Scientist: The target is the dimerisation and phosphoacceptor region of a Filimonas histidine kinase protein, and the binder is a nanobody.

Target sequence: MHMPASKSDIETLREHFLAMQQQLYQKEKALLQLKHDLKTPLTSIQLIAEFMLNNQEGDITEERKQLGMIVACCQQINQRLEQTPVANIPL

Starting nanobody: EVQLVESGGGQVETGGSLRLSCQASGSISSIDFMAWFRQRPGKEREFVATISVSSGRATYGSSVKGRFTISRDNAKSTVYLQMNSLKPEDTAVYYCYALQHGSNSWGQGTQVTVSS

Co-folded model of the target and the binder:
Amino acid sequence: MHMPASKSDIETLREHFLAMQQQLYQKEKALLQLKHDLKTPLTSIQLIAEFMLNNQEGDITEERKQLGMIVACCQQINQRLEQTPVANIPL
Amino acid sequence: EVQLVESGGGQVETGGSLRLSCQASGSISSIDFMAWFRQRPGKEREFVATISVSSGRATYGSSVKGRFTISRDNAKSTVYLQMNSLKPEDTAVYYCYALQHGSNSWGQGTQVTVSS
Repeated sequence: MHMPASKSDIETLREHFLAMQQQLYQKEKALLQLKHDLKTPLTSIQLIAEFMLNNQEGDITEERKQLGMIVACCQQINQRLEQTPVANIPL
Repeated sequence: EVQLVESGGGQVETGGSLRLSCQASGSISSIDFMAWFRQRPGKEREFVATISVSSGRATYGSSVKGRFTISRDNAKSTVYLQMNSLKPEDTAVYYCYALQHGSNSWGQGTQVTVSS
């Protein structure tokens, strides 16, 4: 014998649906934040590279400093990617 | 941490001029580059100009070279963008940017609108 759906069962399904919508919203926000976090160090790399290409350096110390800043930006990107936990990506 | 506050945005007619200012404060002692970026409607944020704090040398994006000048006032920790011969295509939100070893900072942006 099948029990018919009750108003309480419908309200339970509605609550689950709204929770899923909230979860999707939070996931979208997290992806936008990740995009922003990656674009900033990438912008820094582009800026430094453009500067080095358009300015003839006579000082190897300045060039090494500029390359070091690019390496630091790359490390920042890798750290942010490592901080993206699989557990925060629900099925 | 470095805080950046832009000012000087507004509306101007084609062919006009504006001067943007960016005041840096906070942990400013090791800023290596200060720069301007802009975001035109519907476009990605793009490079406009940068100045090296140590050398004072500047580099410009191809679309603004010859029309825009970046300069810095060492005494006030302020960078400027002088924008001349403005075109409708220069309409954008302009962002100040500071790059330090290991960190970077963005300003909140200032709107520039160039009317035809």

Where does it sit?

Colleague: On a mostly helical surface, with the target's Leu47, Ile48, Phe51 and Met69 forming a hydrophobic patch among polar residues. The structures here are computed, not measured, and so is every verdict on whether binding rises, falls or holds. Numbering is sequential along each chain, not by an antibody scheme.

The binder's Phe33, Tyr97 and Leu99 cover much of the patch, and CDR2 lies against the target's Phe51 and Asn55. The binder's Asp32 and Glu44 form salt bridges with the target's Lys65 and Lys39, respectively.

Scientist: Call the best design so far the template. Does A58T+Q100M improve binding, or is it a liability?

Colleague: Neither; it's predicted to be neutral, so the template stays. In CDR2, Thr58 gains a backbone hydrogen bond to the target's Asn55, which alanine only brushes. In CDR3, Met100 grazes the target's Met69 just as glutamine does.

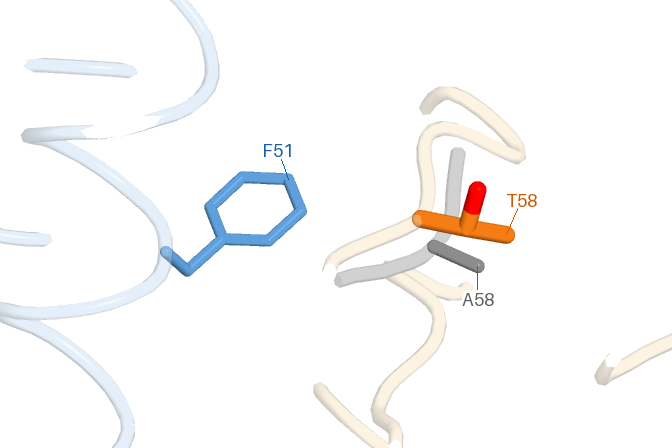
A58T near the target's Phe51, with the old side chain gray, the new one orange and target residues blue. Each close-up shows one of several predicted models, with close polar atoms joined by dashes; the text counts only contacts that most of the models share.

Scientist: Could T59Q+Y97W+L99Y weaken the interaction?

Colleague: Yes, it's predicted to, and no reliable pose emerges. In the template, Thr59 hydrogen-bonds to the target's Asn55, Tyr97 to its Ser44, and Leu99 nestles against its Ile48 and Met69. All three side chains grow, so crowding is possible, but none can be singled out.

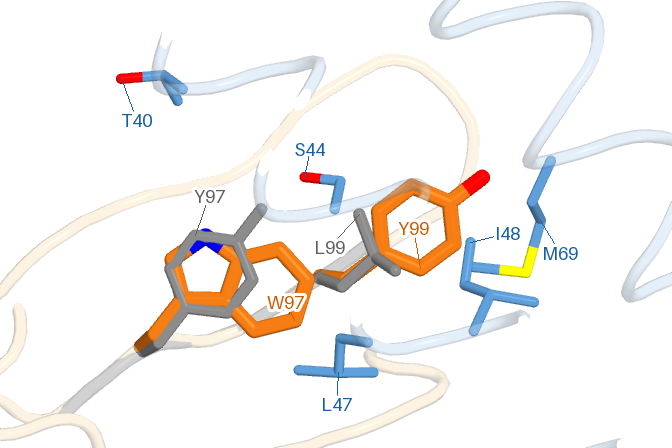
L99Y and Y97W laid onto the template's pose, by the target's Thr40, Ser44, Leu47, Ile48 and Met69.

Scientist: Would D32L+F33Q+Q100M be preferred over the template?

Colleague: No, the template is predicted to bind better, and this candidate's placement is uncertain. In CDR1, leucine cannot keep Asp32's salt bridge, and polar glutamine replaces a ring touching the target's Leu47, Phe51, Gln66 and Met69. Either could be costly.

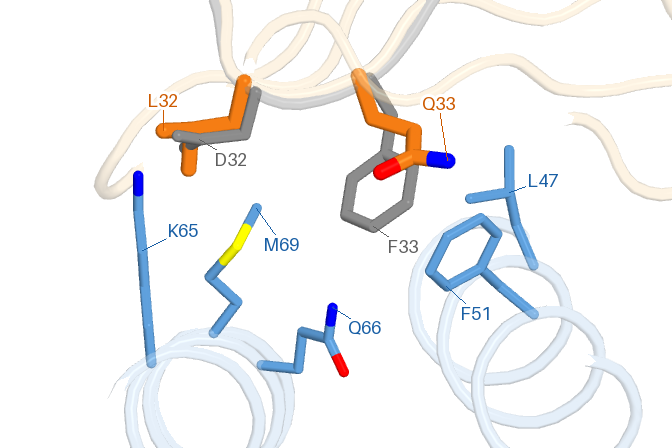
F33Q and D32L laid onto the template's pose, by the target's Leu47, Phe51, Lys65, Gln66 and Met69.

Scientist: Predict the consequence of S54A+N104K.

Colleague: Probably weaker engagement, with no dependable pose. The binder's Ser54 only skims the target's Glu62, and Asn104 in CDR3 skims its Thr40, Ser44 and Gln76. Such light contacts don't explain the drop.

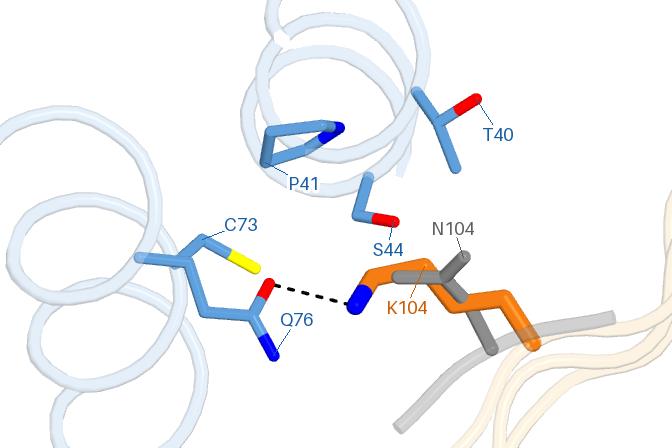
N104K near the target's Thr40, Pro41, Ser44, Cys73 and Gln76.

Scientist: Is F33W+S54N+T59I an improvement or a liability?

Colleague: A predicted liability, without a trustworthy pose. Tryptophan may be too bulky for Phe33's place on the hydrophobic patch, and isoleucine lacks Thr59's hydroxyl. Their effects can't be separated from that of the binder's Asn54.

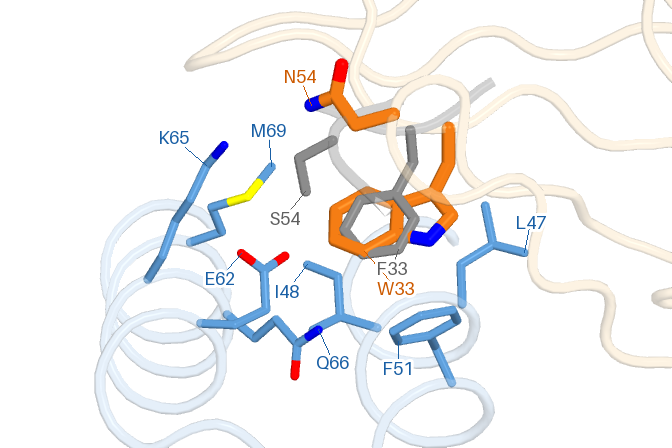
F33W and S54N near the target's Leu47, Phe51, Glu62, Lys65 and Met69.

Scientist: Could H101Y+G102S+S103R weaken the interaction?

Colleague: Unlikely; it's predicted to strengthen it greatly, and this becomes the template. In CDR3, His101 hardly reaches the target's Met69, whereas Tyr101 lies across its Lys65, Gly68, Met69 and Ala72 and hydrogen-bonds to the Gly68 backbone. Small glycine and alanine plausibly leave room for a ring against the helix.

Unlike Gly102, Ser102 engages the target, touching Ala72 and hydrogen-bonding to Gln76. Position 103 makes no lasting contact either way, while the binder's unchanged Asn104 gains hydrogen bonds to the target's Thr40 and Ser44. The gain belongs to the three mutations together.

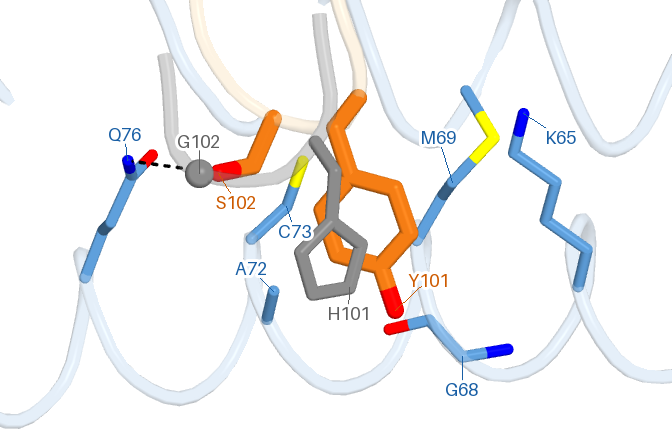
H101Y and G102S near the target's Lys65, Gly68, Met69, Ala72 and Gln76.

Scientist: Would S54M+L99R be preferred over this template?

Colleague: No, the template is predicted to bind far better, and the candidate has no convincing pose. The binder's Ser54 is peripheral, but Leu99 sits against the target's Ser44, Ile48 and Met69. A charge in that largely nonpolar spot is the likelier problem.

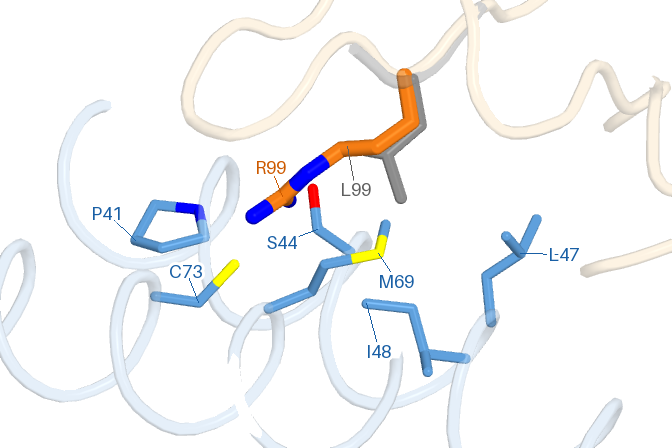
L99R laid onto the template's pose, by the target's Ser44, Leu47, Ile48, Met69 and Cys73.

Scientist: What should S55Y+T59L do to engagement?

Colleague: Probably nothing, so the template stays. The binder's Ser55 just brushes the target's Phe51, while Tyr55 rests against its Glu62. Leu59 gives up the hydrogen bond to the target's Asn55 but spreads over its Glu50, Phe51 and Asn54. The binder's Phe37 and Thr50 lose contact with the target's Leu47 and Phe51, respectively, so gains and losses may cancel.

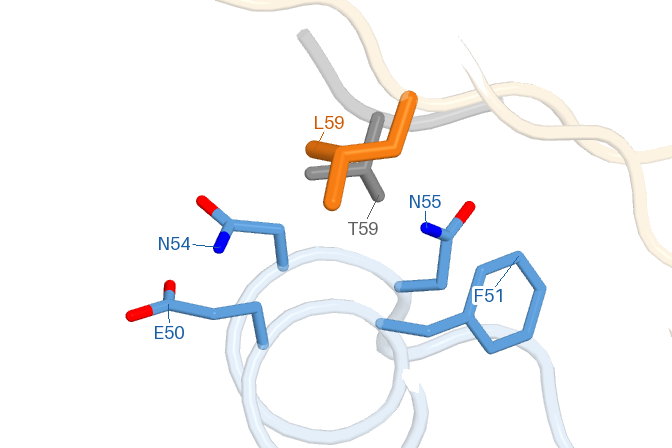
T59L near the target's Glu50, Phe51, Asn54 and Asn55.

Scientist: Does F33H+S55R+Y101G help or hurt?

Colleague: It's predicted to hurt badly, and no pose can be trusted. Glycine removes Tyr101's ring from the target helix, and histidine is more polar than Phe33 on the hydrophobic patch. Both are plausible causes, and Arg55's share is unknown.

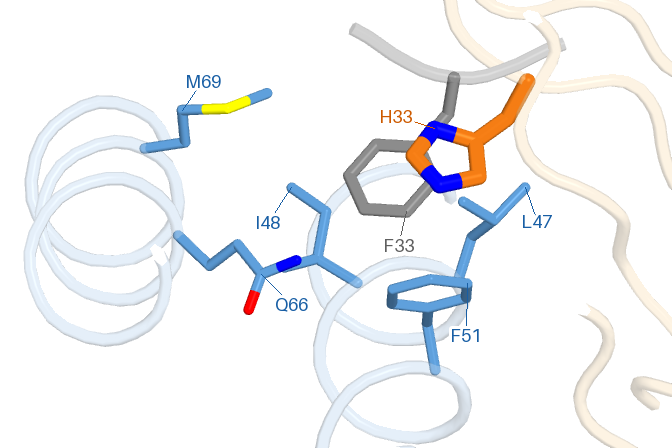
F33H near the target's Leu47, Ile48, Phe51, Gln66 and Met69.

Scientist: Could S52G+S102N weaken the interaction?

Colleague: Yes, the predicted weakening is large. In CDR2, Ser52 leans on the target's Phe51, which glycine scarcely reaches. Asn102 keeps the backbone hydrogen bond to the target's Gln76 but loses serine's other bond to it and the contact with Ala72. Both serines seem to fit closely.

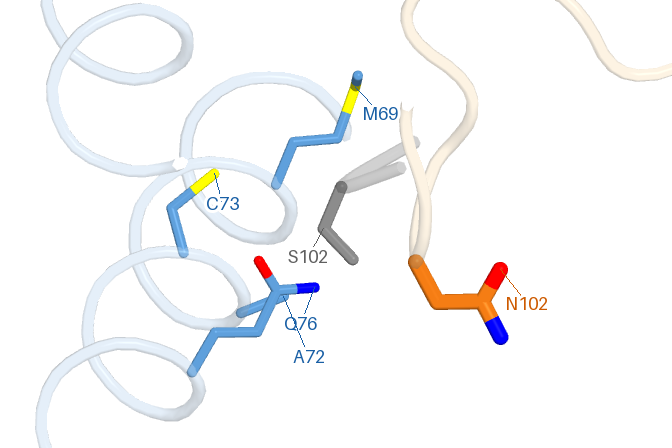
S102N near the target's Met69, Ala72, Cys73 and Gln76.

Scientist: Would Y97I+L99I+S102Q be preferred?

Colleague: No, the template is favored by a wide predicted margin, and the candidate's pose is unresolved. Ile97 lacks the ring that meets the target's Thr43 and Leu47. Ile99 branches closer to the backbone than leucine, and Gln102 is much longer than serine. Any of these could spoil the fit.

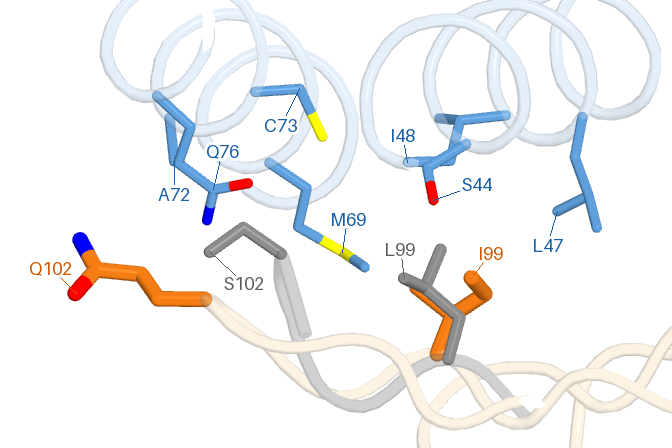
L99I and S102Q near the target's Ser44, Ile48, Met69, Ala72 and Gln76.

Scientist: Predict the consequence of D32S+F33I+S102L.

Colleague: Probably much weaker engagement, with no credible pose. The binder loses the charge facing the target's Lys65, the ring on the central patch and the hydroxyl beside the target's Gln76. The blame can't be divided.

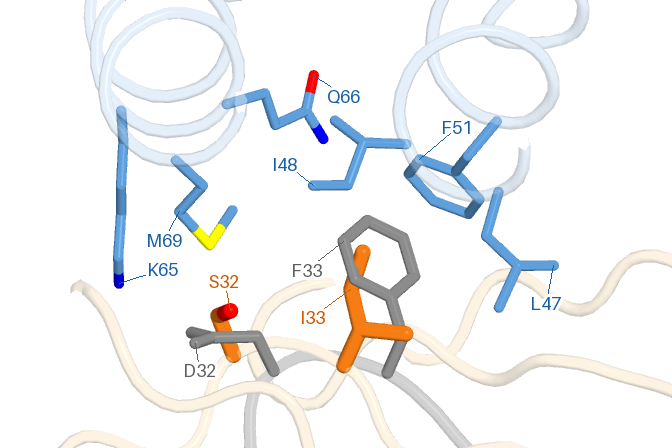
F33I and D32S near the target's Leu47, Phe51, Lys65, Gln66 and Met69.

Scientist: Does Q100M+Y101P+S102G improve binding, or is it a liability?

Colleague: It's a large predicted liability. Position 100 stays out of contact, Pro101 loses all of tyrosine's contacts, and Gly102 only grazes the target's Gln76. The binder's Asn104 also loses its hydrogen bonds, and Phe33 parts from the target's Met69. That suggests Tyr101 and Ser102 help seat their neighbors too.

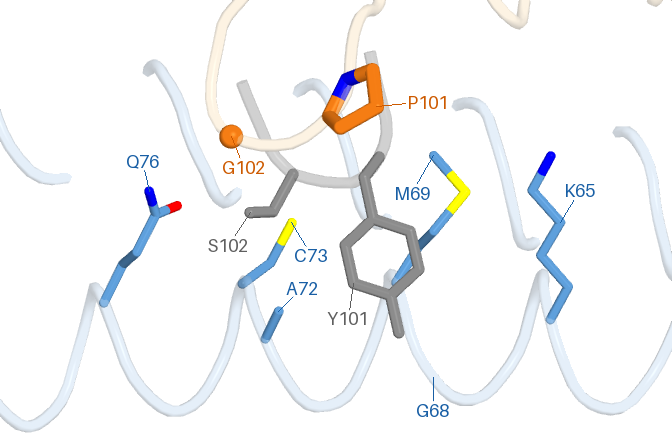
Y101P and S102G near the target's Lys65, Gly68, Met69, Ala72 and Gln76.

Scientist: Could A58T+Y97W weaken the interaction?

Colleague: Unlikely; it's predicted to strengthen it, and becomes the template. Trp97 trades tyrosine's hydrogen bond to the target's Ser44 for close contact across Thr43, Ser44 and Leu47. Thr58 only brushes the target's Phe51 and Asn55, and the binder's Thr50 loses touch with Phe51.

A58T was part of a neutral candidate earlier, so the broader ring is the likelier contributor, though it isn't isolated. Tryptophan's earlier poor showing may reflect its companion mutations or the older CDR3.

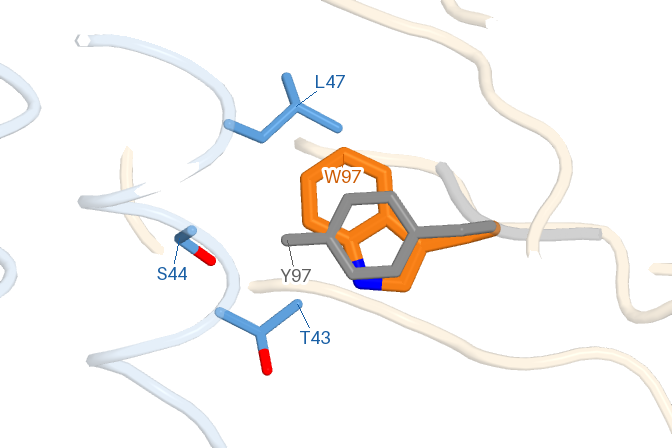
Y97W near the target's Thr43, Ser44 and Leu47.

Scientist: Would D32S+W97Y be preferred over this template?

Colleague: No, the template is predicted to bind far better. Tyr97 regains its hydrogen bond to the target's Ser44 but covers less of the helix. Ser32 still touches the target's Met69, yet the salt bridge to Lys65 goes, as does Tyr101's contact with that lysine. The drop exceeds the preceding gain, hinting that Asp32 matters too.

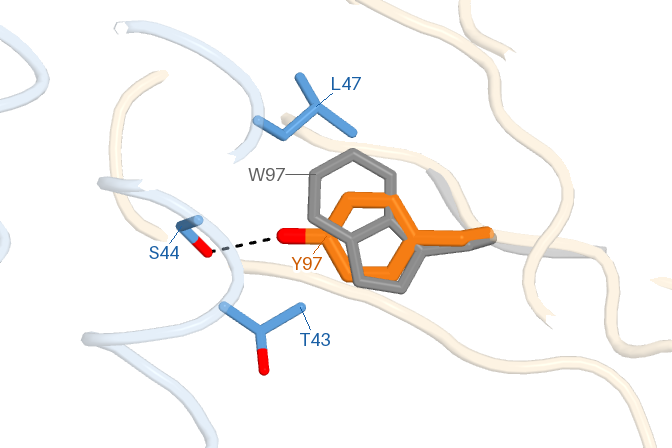
W97Y near the target's Thr43, Ser44 and Leu47.

Scientist: What do you expect from D32V+S54T?

Colleague: Probably weaker engagement. Val32 keeps contact with the target's Met69, but again Lys65 loses both its salt bridge and its contact with Tyr101. Aspartate may hold that lysine against the ring. The binder's Ser54 hydrogen-bonds to the target's Glu62 in this template, and threonine loses that bond as well.

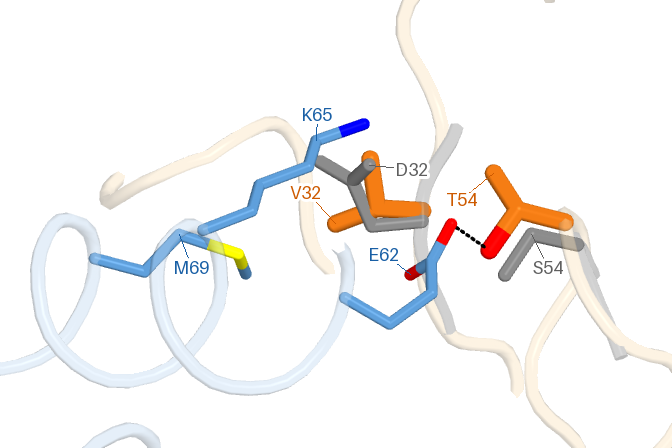
D32V and S54T near the target's Glu62, Lys65 and Met69.

Scientist: Does T59H+Q100M+N104T improve binding, or is it a liability?

Colleague: It's predicted to improve binding, and is carried forward. His59 exchanges threonine's hydrogen bond to the target's Asn55 for contact across Glu50, Phe51 and Asn54. A polar ring may suit that mixed surface, though leucine reached the same residues in a neutral candidate.

Met100 makes no lasting contact, Thr104 loses asparagine's hydrogen bonds to the target's Thr40 and Ser44, and Trp97 loses touch with its Thr43. The contacts only partly explain the gain.

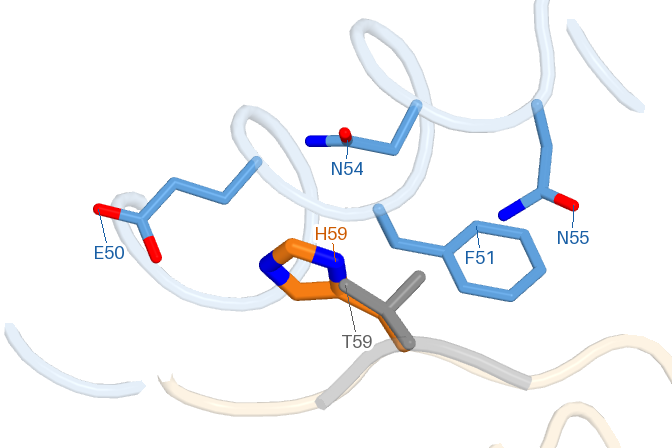
T59H near the target's Glu50, Phe51, Asn54 and Asn55.

Scientist: Which design is best overall?

Colleague: That last one, carrying A58T+T59H+Y97W+Q100M+H101Y+G102S+S103R+N104T. It's predicted to bind far better than the starting nanobody, and its interface is modelled with confidence.

Final sequence: EVQLVESGGGQVETGGSLRLSCQASGSISSIDFMAWFRQRPGKEREFVATISVSSGRTHYGSSVKGRFTISRDNAKSTVYLQMNSLKPEDTAVYYCWALMYSRTSWGQGTQVTVSS

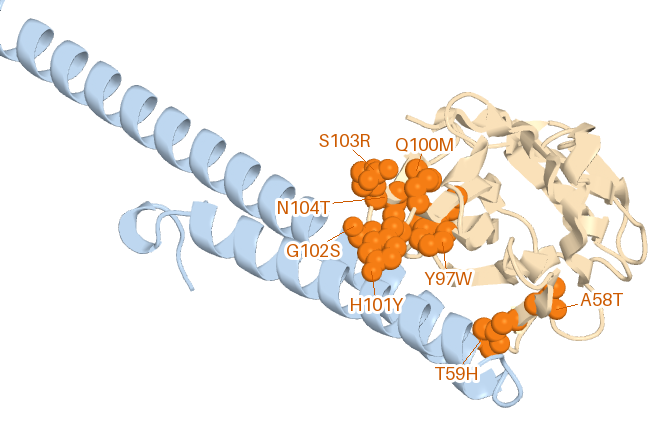
The final complex, with the target pale blue, the binder pale orange and side chains that differ from the start as orange spheres.

Scientist: So what does this target want from a binder?

Colleague: The predictions favor a hydrophobic center, with the binder's Phe33, Trp97 and Leu99 covering the target's Leu47, Ile48, Phe51 and Met69. Beside it, they favor an aromatic ring at binder position 101, over the target's Gly68 and Ala72, and a small hydroxyl side chain at 102 for its Gln76.

At the rim, they favor the binder's Asp32 opposite the target's Lys65, Ser54 toward its Glu62, and Ser52 and His59 around its Phe51. The framework's Phe37 and Glu44 keep their contacts but are never varied. Binder positions 100 and 103 contribute little direct contact.

The predictions disfavor charged or polar replacements in the center, losing the acid at 32 or the ring at 101, and enlarging Ser102. Every candidate that alters Phe33 or Leu99 fares worse, even with similar side chains. Since the mutations always come in groups, each single-position preference remains an inference.